# A nanobody against a Bacillota peptidase A2 domain

An arginine projects from a strand of the target, a peptidase A2 domain-containing protein from Bacillota, and meets all three CDR loops of the starting nanobody. Beside it lie a proline and a leucine, with more arginines nearby. The structures here are computer models, and every effect on binding is a prediction from evaluating them, with nothing measured.

Target: MNIHMEDGLPIVSVSLGYKGRILILNNVLLDTGCSNTIFDTDEVEEVGLIIDRKNGRPTRMYGVGGESELCFEQTIRDLEIDNFLLDSFQLQLGITKETYGFNGILGIDFMIKSGLVIDLKEKTAYRK

Starting nanobody: EVQLVESGGGLVQAGGSLRLSCVASGIIVEESLLAWYRQPPGNERDWVATIYGDRTLYADSVKGRFTVSRDNAKNTLYLQMNSLEPEDTATYYCWDADNDIWGQGTLVTVSS

Predicted starting complex, target first:
């Protein structure tokens, strides 16, 4: 994936594959300081990533300075992020567009599972 | 010891309104991640709404009709339910996420 620097922050676009649908999600922050991946609920609803009222739970996601933000945590099966199939993945859904101005945050959880290599000089991220 | 006690349930006609209360002890409601859940007869418990700090989230089925709020002086969580529908019939529970503590529930019945 190509990294676009915006106000000093690494921004990417990712493809989301779910239930036979594909969505290109732009304006996603690549953040090694975030433990969990989160997507904006309104932006990913189209691909069928919606709050699971029965099996998910509300929780907090911690950000810079120890601040925490309300989100909803659930296990998603068979999610593809940039063509990497996640058989089972604990995903956060929240209001990132309103709160931060991003459509999502790719966190360390995805980076570790996918083996992502981030080259900040060449402004690229790829799987090893 | 954390305790949550719901009240305010009852029988109401479709289109009506109710306000549920959840009185908390052993926690500070202002600082807590709290949620309302409901369990329709014969079904699983469903998430309804959550409050934490100045943030709220609502299930799509109740958005625009239900409002979660709190009174910090009374250490009480509220659920204002407007435009009630028969599908809203359930036992309503408040839940403290940090301690994983549930109230006993209060029954809401919405008749057509």
């Amino acid at each position: 994936m190509n990294i676009h620097m915006e106000d000093g922050l690494p921004i990417v676009s990712v493809s989301l594959g779910y239930k036979g649908r594909i969505l290109i999600l732009n304006n996603v922050l690549l953040d090694t300081g975030c433990s969990n991946t989160i997507f904006d609920t309104d932006e990913v609803e189209e691909v069928g990533l919606i709050i699971d009222r029965k099996n998910g739970r509300p929780t907090r996601m911690y950000g810079v300075g120890g601040e925490s933000e309300l989100c909803f945590e659930q296990t998603i099966r068979d999610l593809e992020i940039d063509n990497f199939l996640l058989d089972s993945f604990q995903l956060q859904l929240g209001i990132t567009k309103e709160t931060y101005g991003f459509n999502g945050i790719l966190g360390i959880d995805f980076m570790i599972k996918s083996g992502l290599v981030i080259d900040l000089k060449e402004k690229t991220a790829y799987r090893k | 010891e954390v305790q949550l006690v719901e009240s305010g349930g009852g029988l109401v006609q479709a289109g009506g309104s109710l306000r549920l209360s959840c009185v908390a002890s052993g926690i500070i409601v202002e600082e807590s991640l709290l949620a309302w859940y409901r369990q329709p007869p014969g079904n699983e418990r469903d998430w309804v709404a959550t409050i934490y700090g100045d943030r709220t989230l609502y299930a799509d089925s109740v958005k625009g009709r239900f409002t979660v709020s709190r009174d910090n002086a009374k250490n009480t969580l509220y659920l204002q339910m407007n435009s009630l529908e028969p599908e809203d019939t359930a036992t309503y529970y408040c839940w403290d996420a940090d301690n994983d503590i549930w109230g006993q529930g209060t029954l809401v019945t919405v008749s057509s």

Numbering runs sequentially along each chain and follows no antibody scheme. That central arginine is the target's Arg60. Mutations are always in the binder, and each round is built on and compared with the running best.

## Around the target's Arg60

The first round changes Leu33 to Gly in CDR1 and Tyr52 to Phe in CDR2, and is predicted to diminish binding sharply. Leu33 lies against the target's Pro58, Thr59, Arg60 and Leu70, while Tyr52 hydrogen-bonds to its Arg60 and Ser68. The variant has no reliable pose, and losing either the leucine's bulk or the tyrosine's hydroxyl could be responsible.

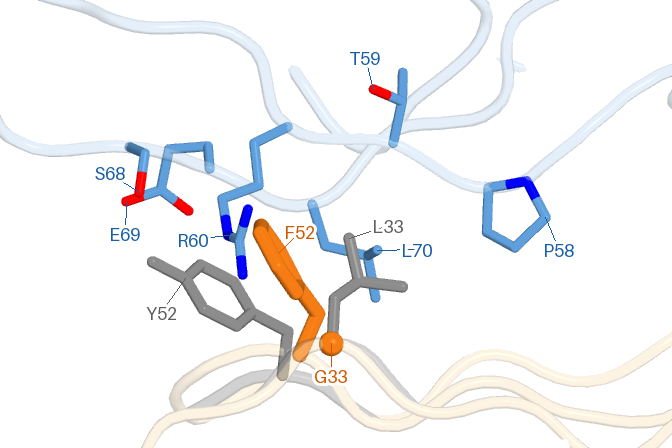
Leu33 to Gly and Tyr52 to Phe overlaid on the earlier pose near the target's Pro58, Arg60, Ser68 and Leu70, with old side chains gray, new ones orange and target residues blue. Dashes in these pictures mark polar contacts in a single prediction; the description keeps to bonds found in a majority of the models.

With Asp98 to Asn in CDR3, the nanobody is predicted to bind far more weakly. The aspartate forms a salt bridge with the target's Arg60, and the amide version cannot be placed with confidence. Since the shape hardly changes, the negative charge is probably what matters.

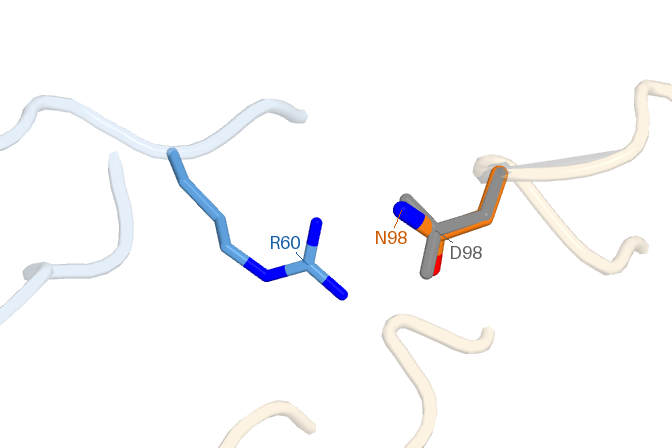
Asp98 to Asn overlaid on the earlier pose beside the target's Arg60.

Next come Leu33 to Met and, in CDR2, Arg55 to Asp, and predicted binding falls steeply. Arg55 pairs with the target's Glu69 and rests against its Leu70 and Ile95. No convincing complex emerges. Aspartate might repel Glu69, or methionine might fit the leucine's niche poorly.

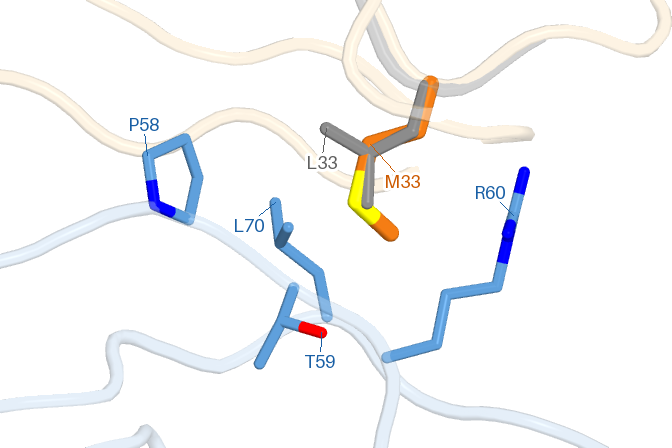
Leu33 to Met overlaid on the earlier pose among the target's Pro58, Thr59, Arg60 and Leu70.

Tyr52 to Glu with Leu57 to Val, both in CDR2, is predicted to diminish binding greatly. Glu52 gains a salt bridge to the target's Arg60 but gives up the tyrosine's contacts with Ser68 and Leu70. Val57 keeps the target's Leu70 but no longer reaches Cys71. The binder's Arg55 and Ala59 also lose packing, so the new charge pair seems a poor exchange for a close fit.

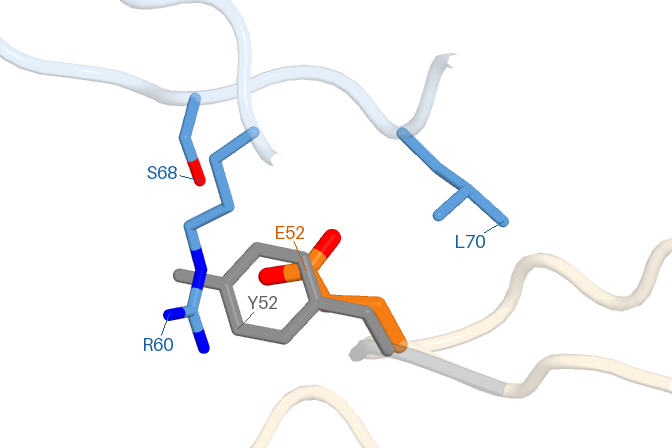
Tyr52 to Glu beside the target's Arg60, Ser68 and Leu70.

## The strand from Arg57 to Arg60 and its neighbors

Ala97 to Lys in CDR3 is predicted to boost binding. Alanine only grazes the target's Arg57 and Pro58, whereas lysine lies against its Thr59. The longer chain probably adds enough packing to make a positive charge acceptable near the arginines. Lys97 joins the running best.

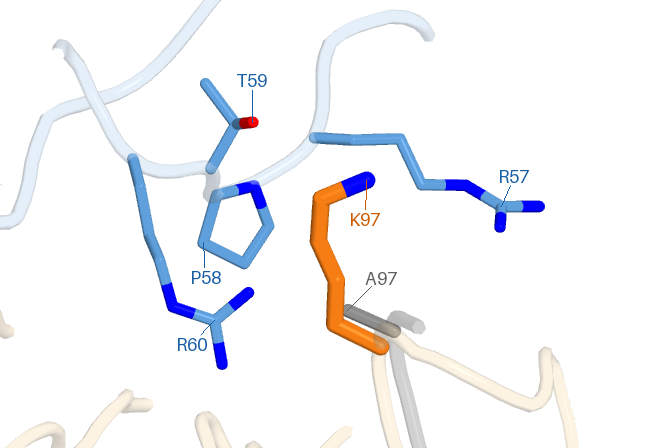
Ala97 to Lys along the target's Arg57, Pro58, Thr59 and Arg60.

Combining Leu33 to Phe with Tyr52 to Lys gives a variant predicted to bind much more weakly. Its pose is uncertain. Phenylalanine may crowd the space by the target's Pro58 and Leu70, while lysine replaces a ring that lies against the target's Arg60 with a like charge.

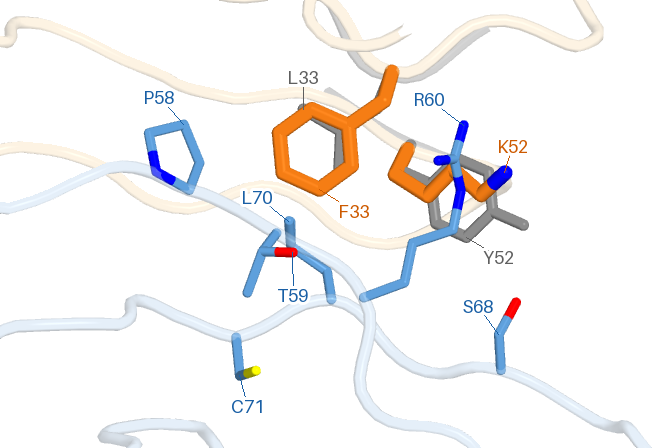
Leu33 to Phe and Tyr52 to Lys overlaid on the earlier pose near the target's Pro58, Arg60, Ser68 and Leu70.

Gly53 to Lys in CDR2, together with Lys97 to Glu, leaves predicted binding about the same. Where glycine has no steady contact, Lys53 hydrogen-bonds to the backbone of the target's Ser68. Glu97 trades packing against the target's Thr59 for a hydrogen bond to it, plus salt bridges to Arg57 and Arg60. The contacts do not explain why this brings no gain, and neither mutation is kept.

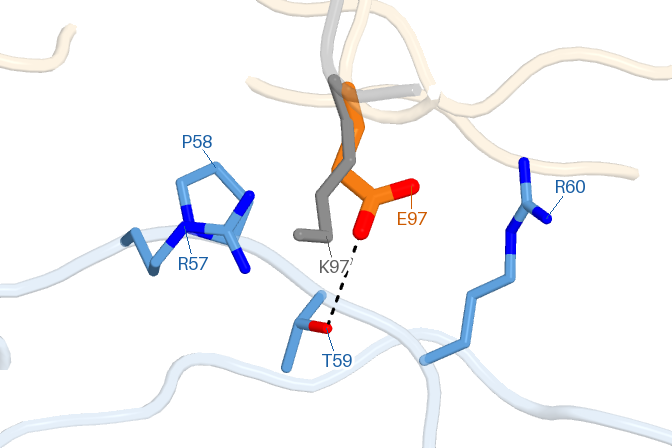
Lys97 to Glu beside the target's Arg57, Thr59 and Arg60.

For Ala35 to Leu in CDR1 and Thr50 to Val in CDR2, the prediction is a large loss of binding. Ala35 just brushes the target's Pro58, and Thr50 sits against Pro58 and Leu70. The variant finds no dependable pose, perhaps because leucine overfills the space or because valine lacks the hydroxyl.

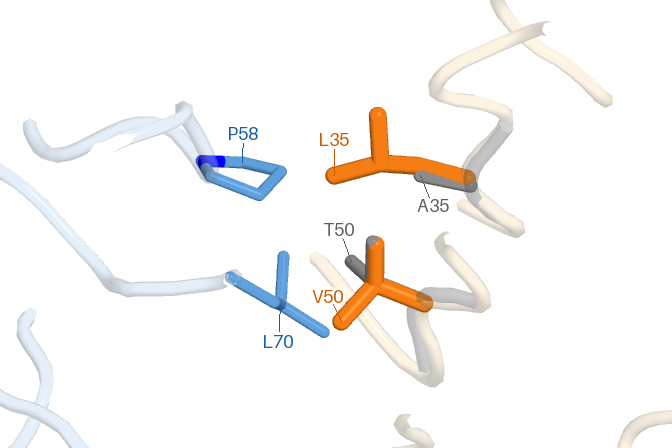
Ala35 to Leu and Thr50 to Val overlaid on the earlier pose by the target's Pro58 and Leu70.

Asp100 to Glu in CDR3 makes little predicted difference and is not retained. Both acids form a salt bridge with the target's Arg57, suggesting that this pairing tolerates extra length.

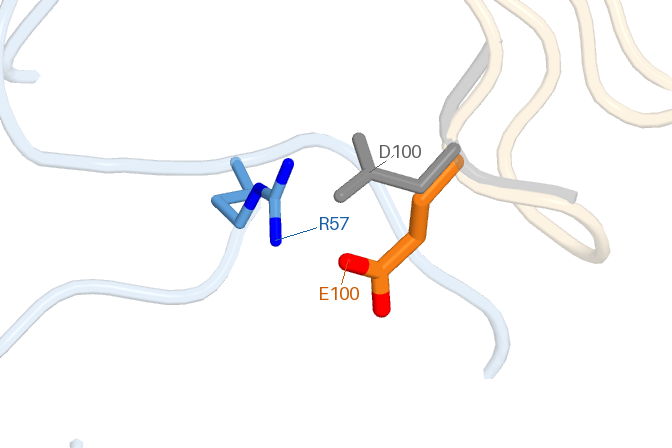
Asp100 to Glu beside the target's Arg57.

## The surface around the target's Leu70

Changing Arg55 to His and Leu57 to His is predicted to diminish binding severely. In the running best, Arg55 bridges to the target's Glu69 and Glu98, and Leu57 covers its Leu70 and Cys71. The modelled pose becomes unreliable. Polar rings may suit this greasy patch badly, though the two effects cannot be separated.

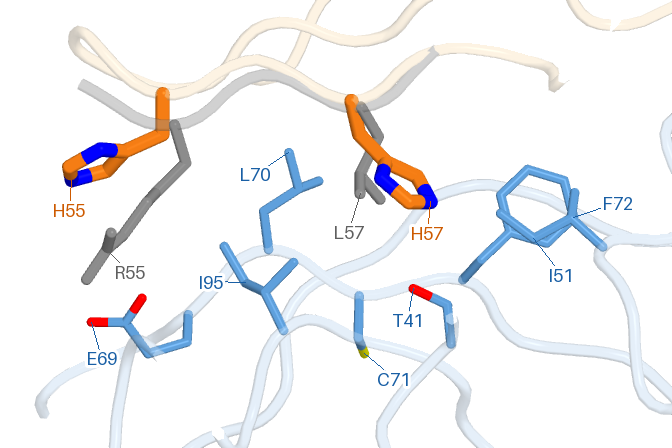
Arg55 to His and Leu57 to His overlaid on the earlier pose near the target's Glu69, Leu70, Cys71 and Ile95.

Arg55 to Thr with its neighbor Thr56 to Leu is predicted to bind about as well as the running best, which stays in place. Thr55 loses the salt bridges but still meets the target's Leu70 and Ile95. Leu56, like the threonine before it, only skims the target. The arginine's charge therefore looks dispensable.

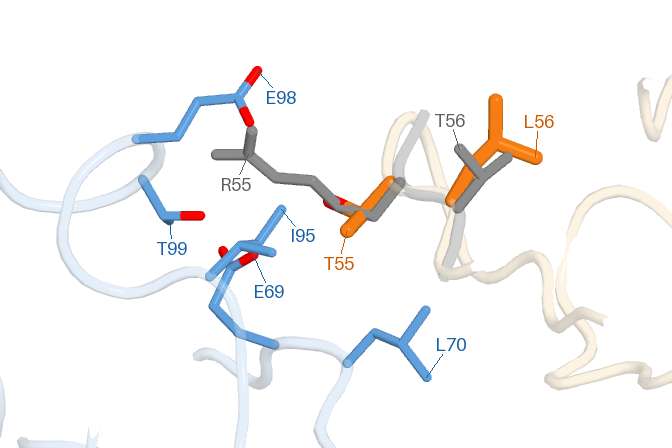
Arg55 to Thr and Thr56 to Leu near the target's Glu69, Leu70, Ile95 and Glu98.

Pairing Leu33 to Val with Arg55 to Tyr is predicted to weaken binding drastically. No trustworthy pose results. Valine may be too short to span the target's Pro58 and Leu70, or a rigid ring at binder position 55 may fit poorly against the target's Leu70 and Ile95.

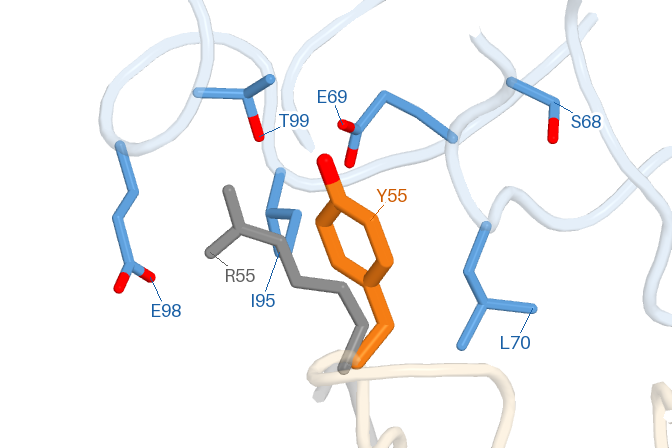
Arg55 to Tyr overlaid on the earlier pose near the target's Glu69, Leu70, Ile95 and Glu98.

After Leu33 to His and Asp100 to Gly, the design is predicted to bind far more weakly. Histidine brings polarity to the leucine's nonpolar niche, and glycine cannot pair with the target's Arg57. Either could explain why the variant has no well-defined pose.

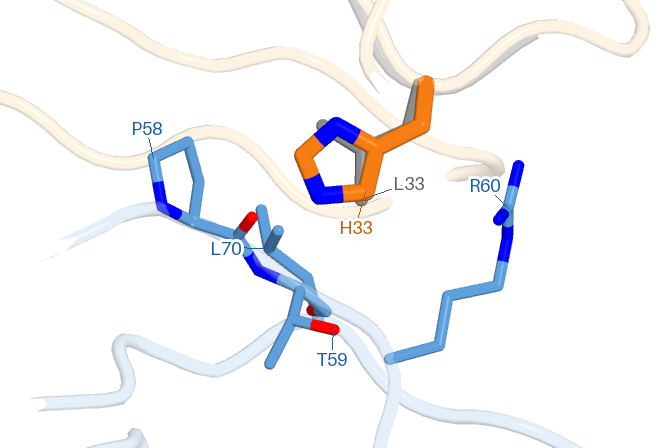
Leu33 to His overlaid on the earlier pose among the target's Pro58, Thr59, Arg60 and Leu70.

Gly53 to Lys returns, now with Leu57 to Met, and the design is predicted to bind more tightly. Lys53 only brushes the target's Ser68, Met57 keeps the leucine's contacts with Leu70 and Cys71, and the binder's Arg55 loses its bridge to the target's Glu98. Flexible methionine may fit more snugly, but the contacts show no clear cause. Both mutations are carried forward.

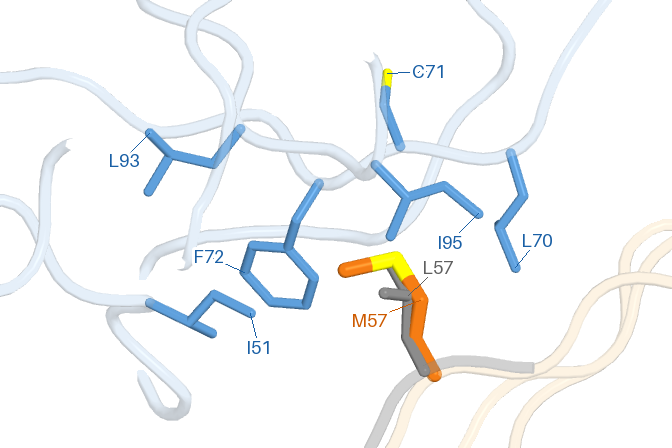
Leu57 to Met near the target's Leu70, Cys71, Phe72 and Ile95.

Thr50 to Ser with Arg55 to Ser is predicted to boost binding. Ser50 keeps the target's Pro58 but lets go of Leu70, while Ser55 keeps Leu70 and gives up Glu69 and Ile95. Lost contacts do not account for a gain, although smaller side chains might let CDR2 settle more comfortably. Both serines enter the running best.

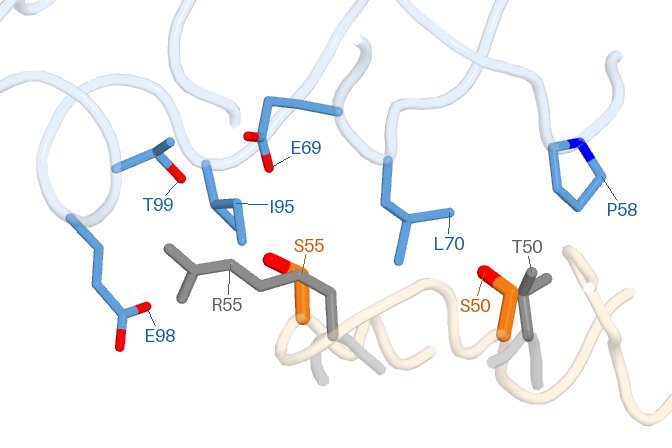
Thr50 to Ser and Arg55 to Ser near the target's Pro58, Glu69, Leu70 and Ile95.

Ile51 to Val in CDR2, with Ser55 to Ala, leaves predicted binding essentially unchanged. Either residue at 51 makes only glancing contact with the target's Leu70, and Ala55 rests against it as serine does, so that hydroxyl seems unnecessary. Neither mutation is adopted.

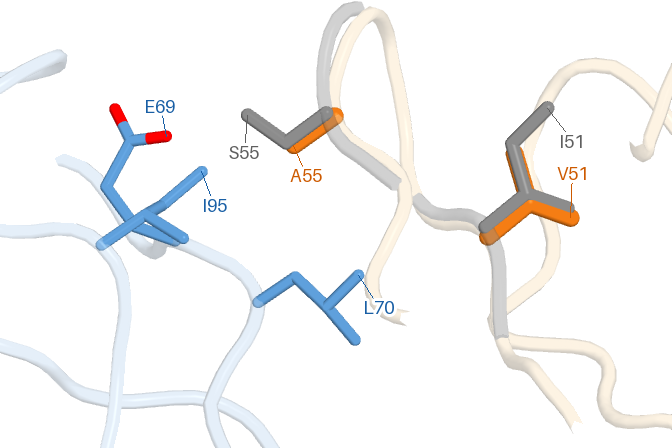
Ile51 to Val and Ser55 to Ala near the target's Glu69, Leu70 and Ile95.

## What the target asks of a binder

The best design overall carries Thr50 to Ser, Gly53 to Lys, Arg55 to Ser, Leu57 to Met and Ala97 to Lys. It is predicted to bind far more tightly than the start, with a confidently modelled interface in which Lys53 hydrogen-bonds to the backbone of the target's Ser68.

Final nanobody: EVQLVESGGGLVQAGGSLRLSCVASGIIVEESLLAWYRQPPGNERDWVASIYKDSTMYADSVKGRFTVSRDNAKNTLYLQMNSLEPEDTATYYCWDKDNDIWGQGTLVTVSS

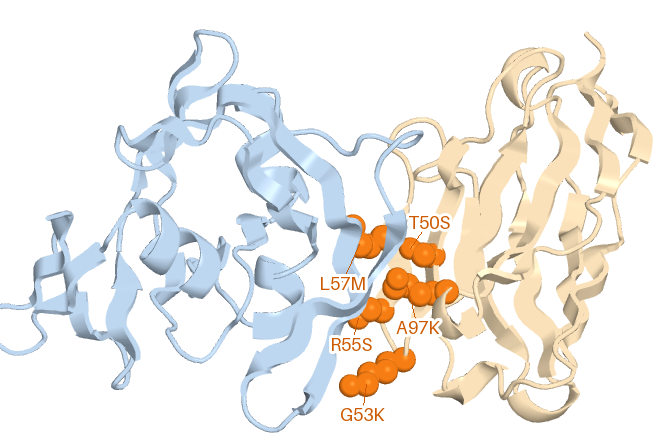
The final complex, with the target pale blue, the binder pale orange and side chains that differ from the start as orange spheres.

The predictions favor surrounding the target's Arg60 with an acid at binder position 98, a leucine at 33 and a tyrosine at 52. The case for Asp98 is the cleanest. Every replacement of Leu33 or Tyr52 fares much worse, but each comes with another mutation.

Around the target's Pro58 and Leu70, the models favor a small hydroxyl residue at binder position 50, a small side chain at 55, and methionine at 57 alongside Lys53. A long side chain at 97 reaches the target's Thr59. In the framework, Trp47 lies against the target's Ile51, Pro58 and Phe72, and Asp46 pairs with its Arg53, though neither is tested.

The predictions argue against neutralizing the binder's Asp98 and, less certainly, against bulk at 35 or rings at 55 and 57. They also discourage giving up close packing for a salt bridge, since added charge pairs bring no net predicted gain in the combinations tried.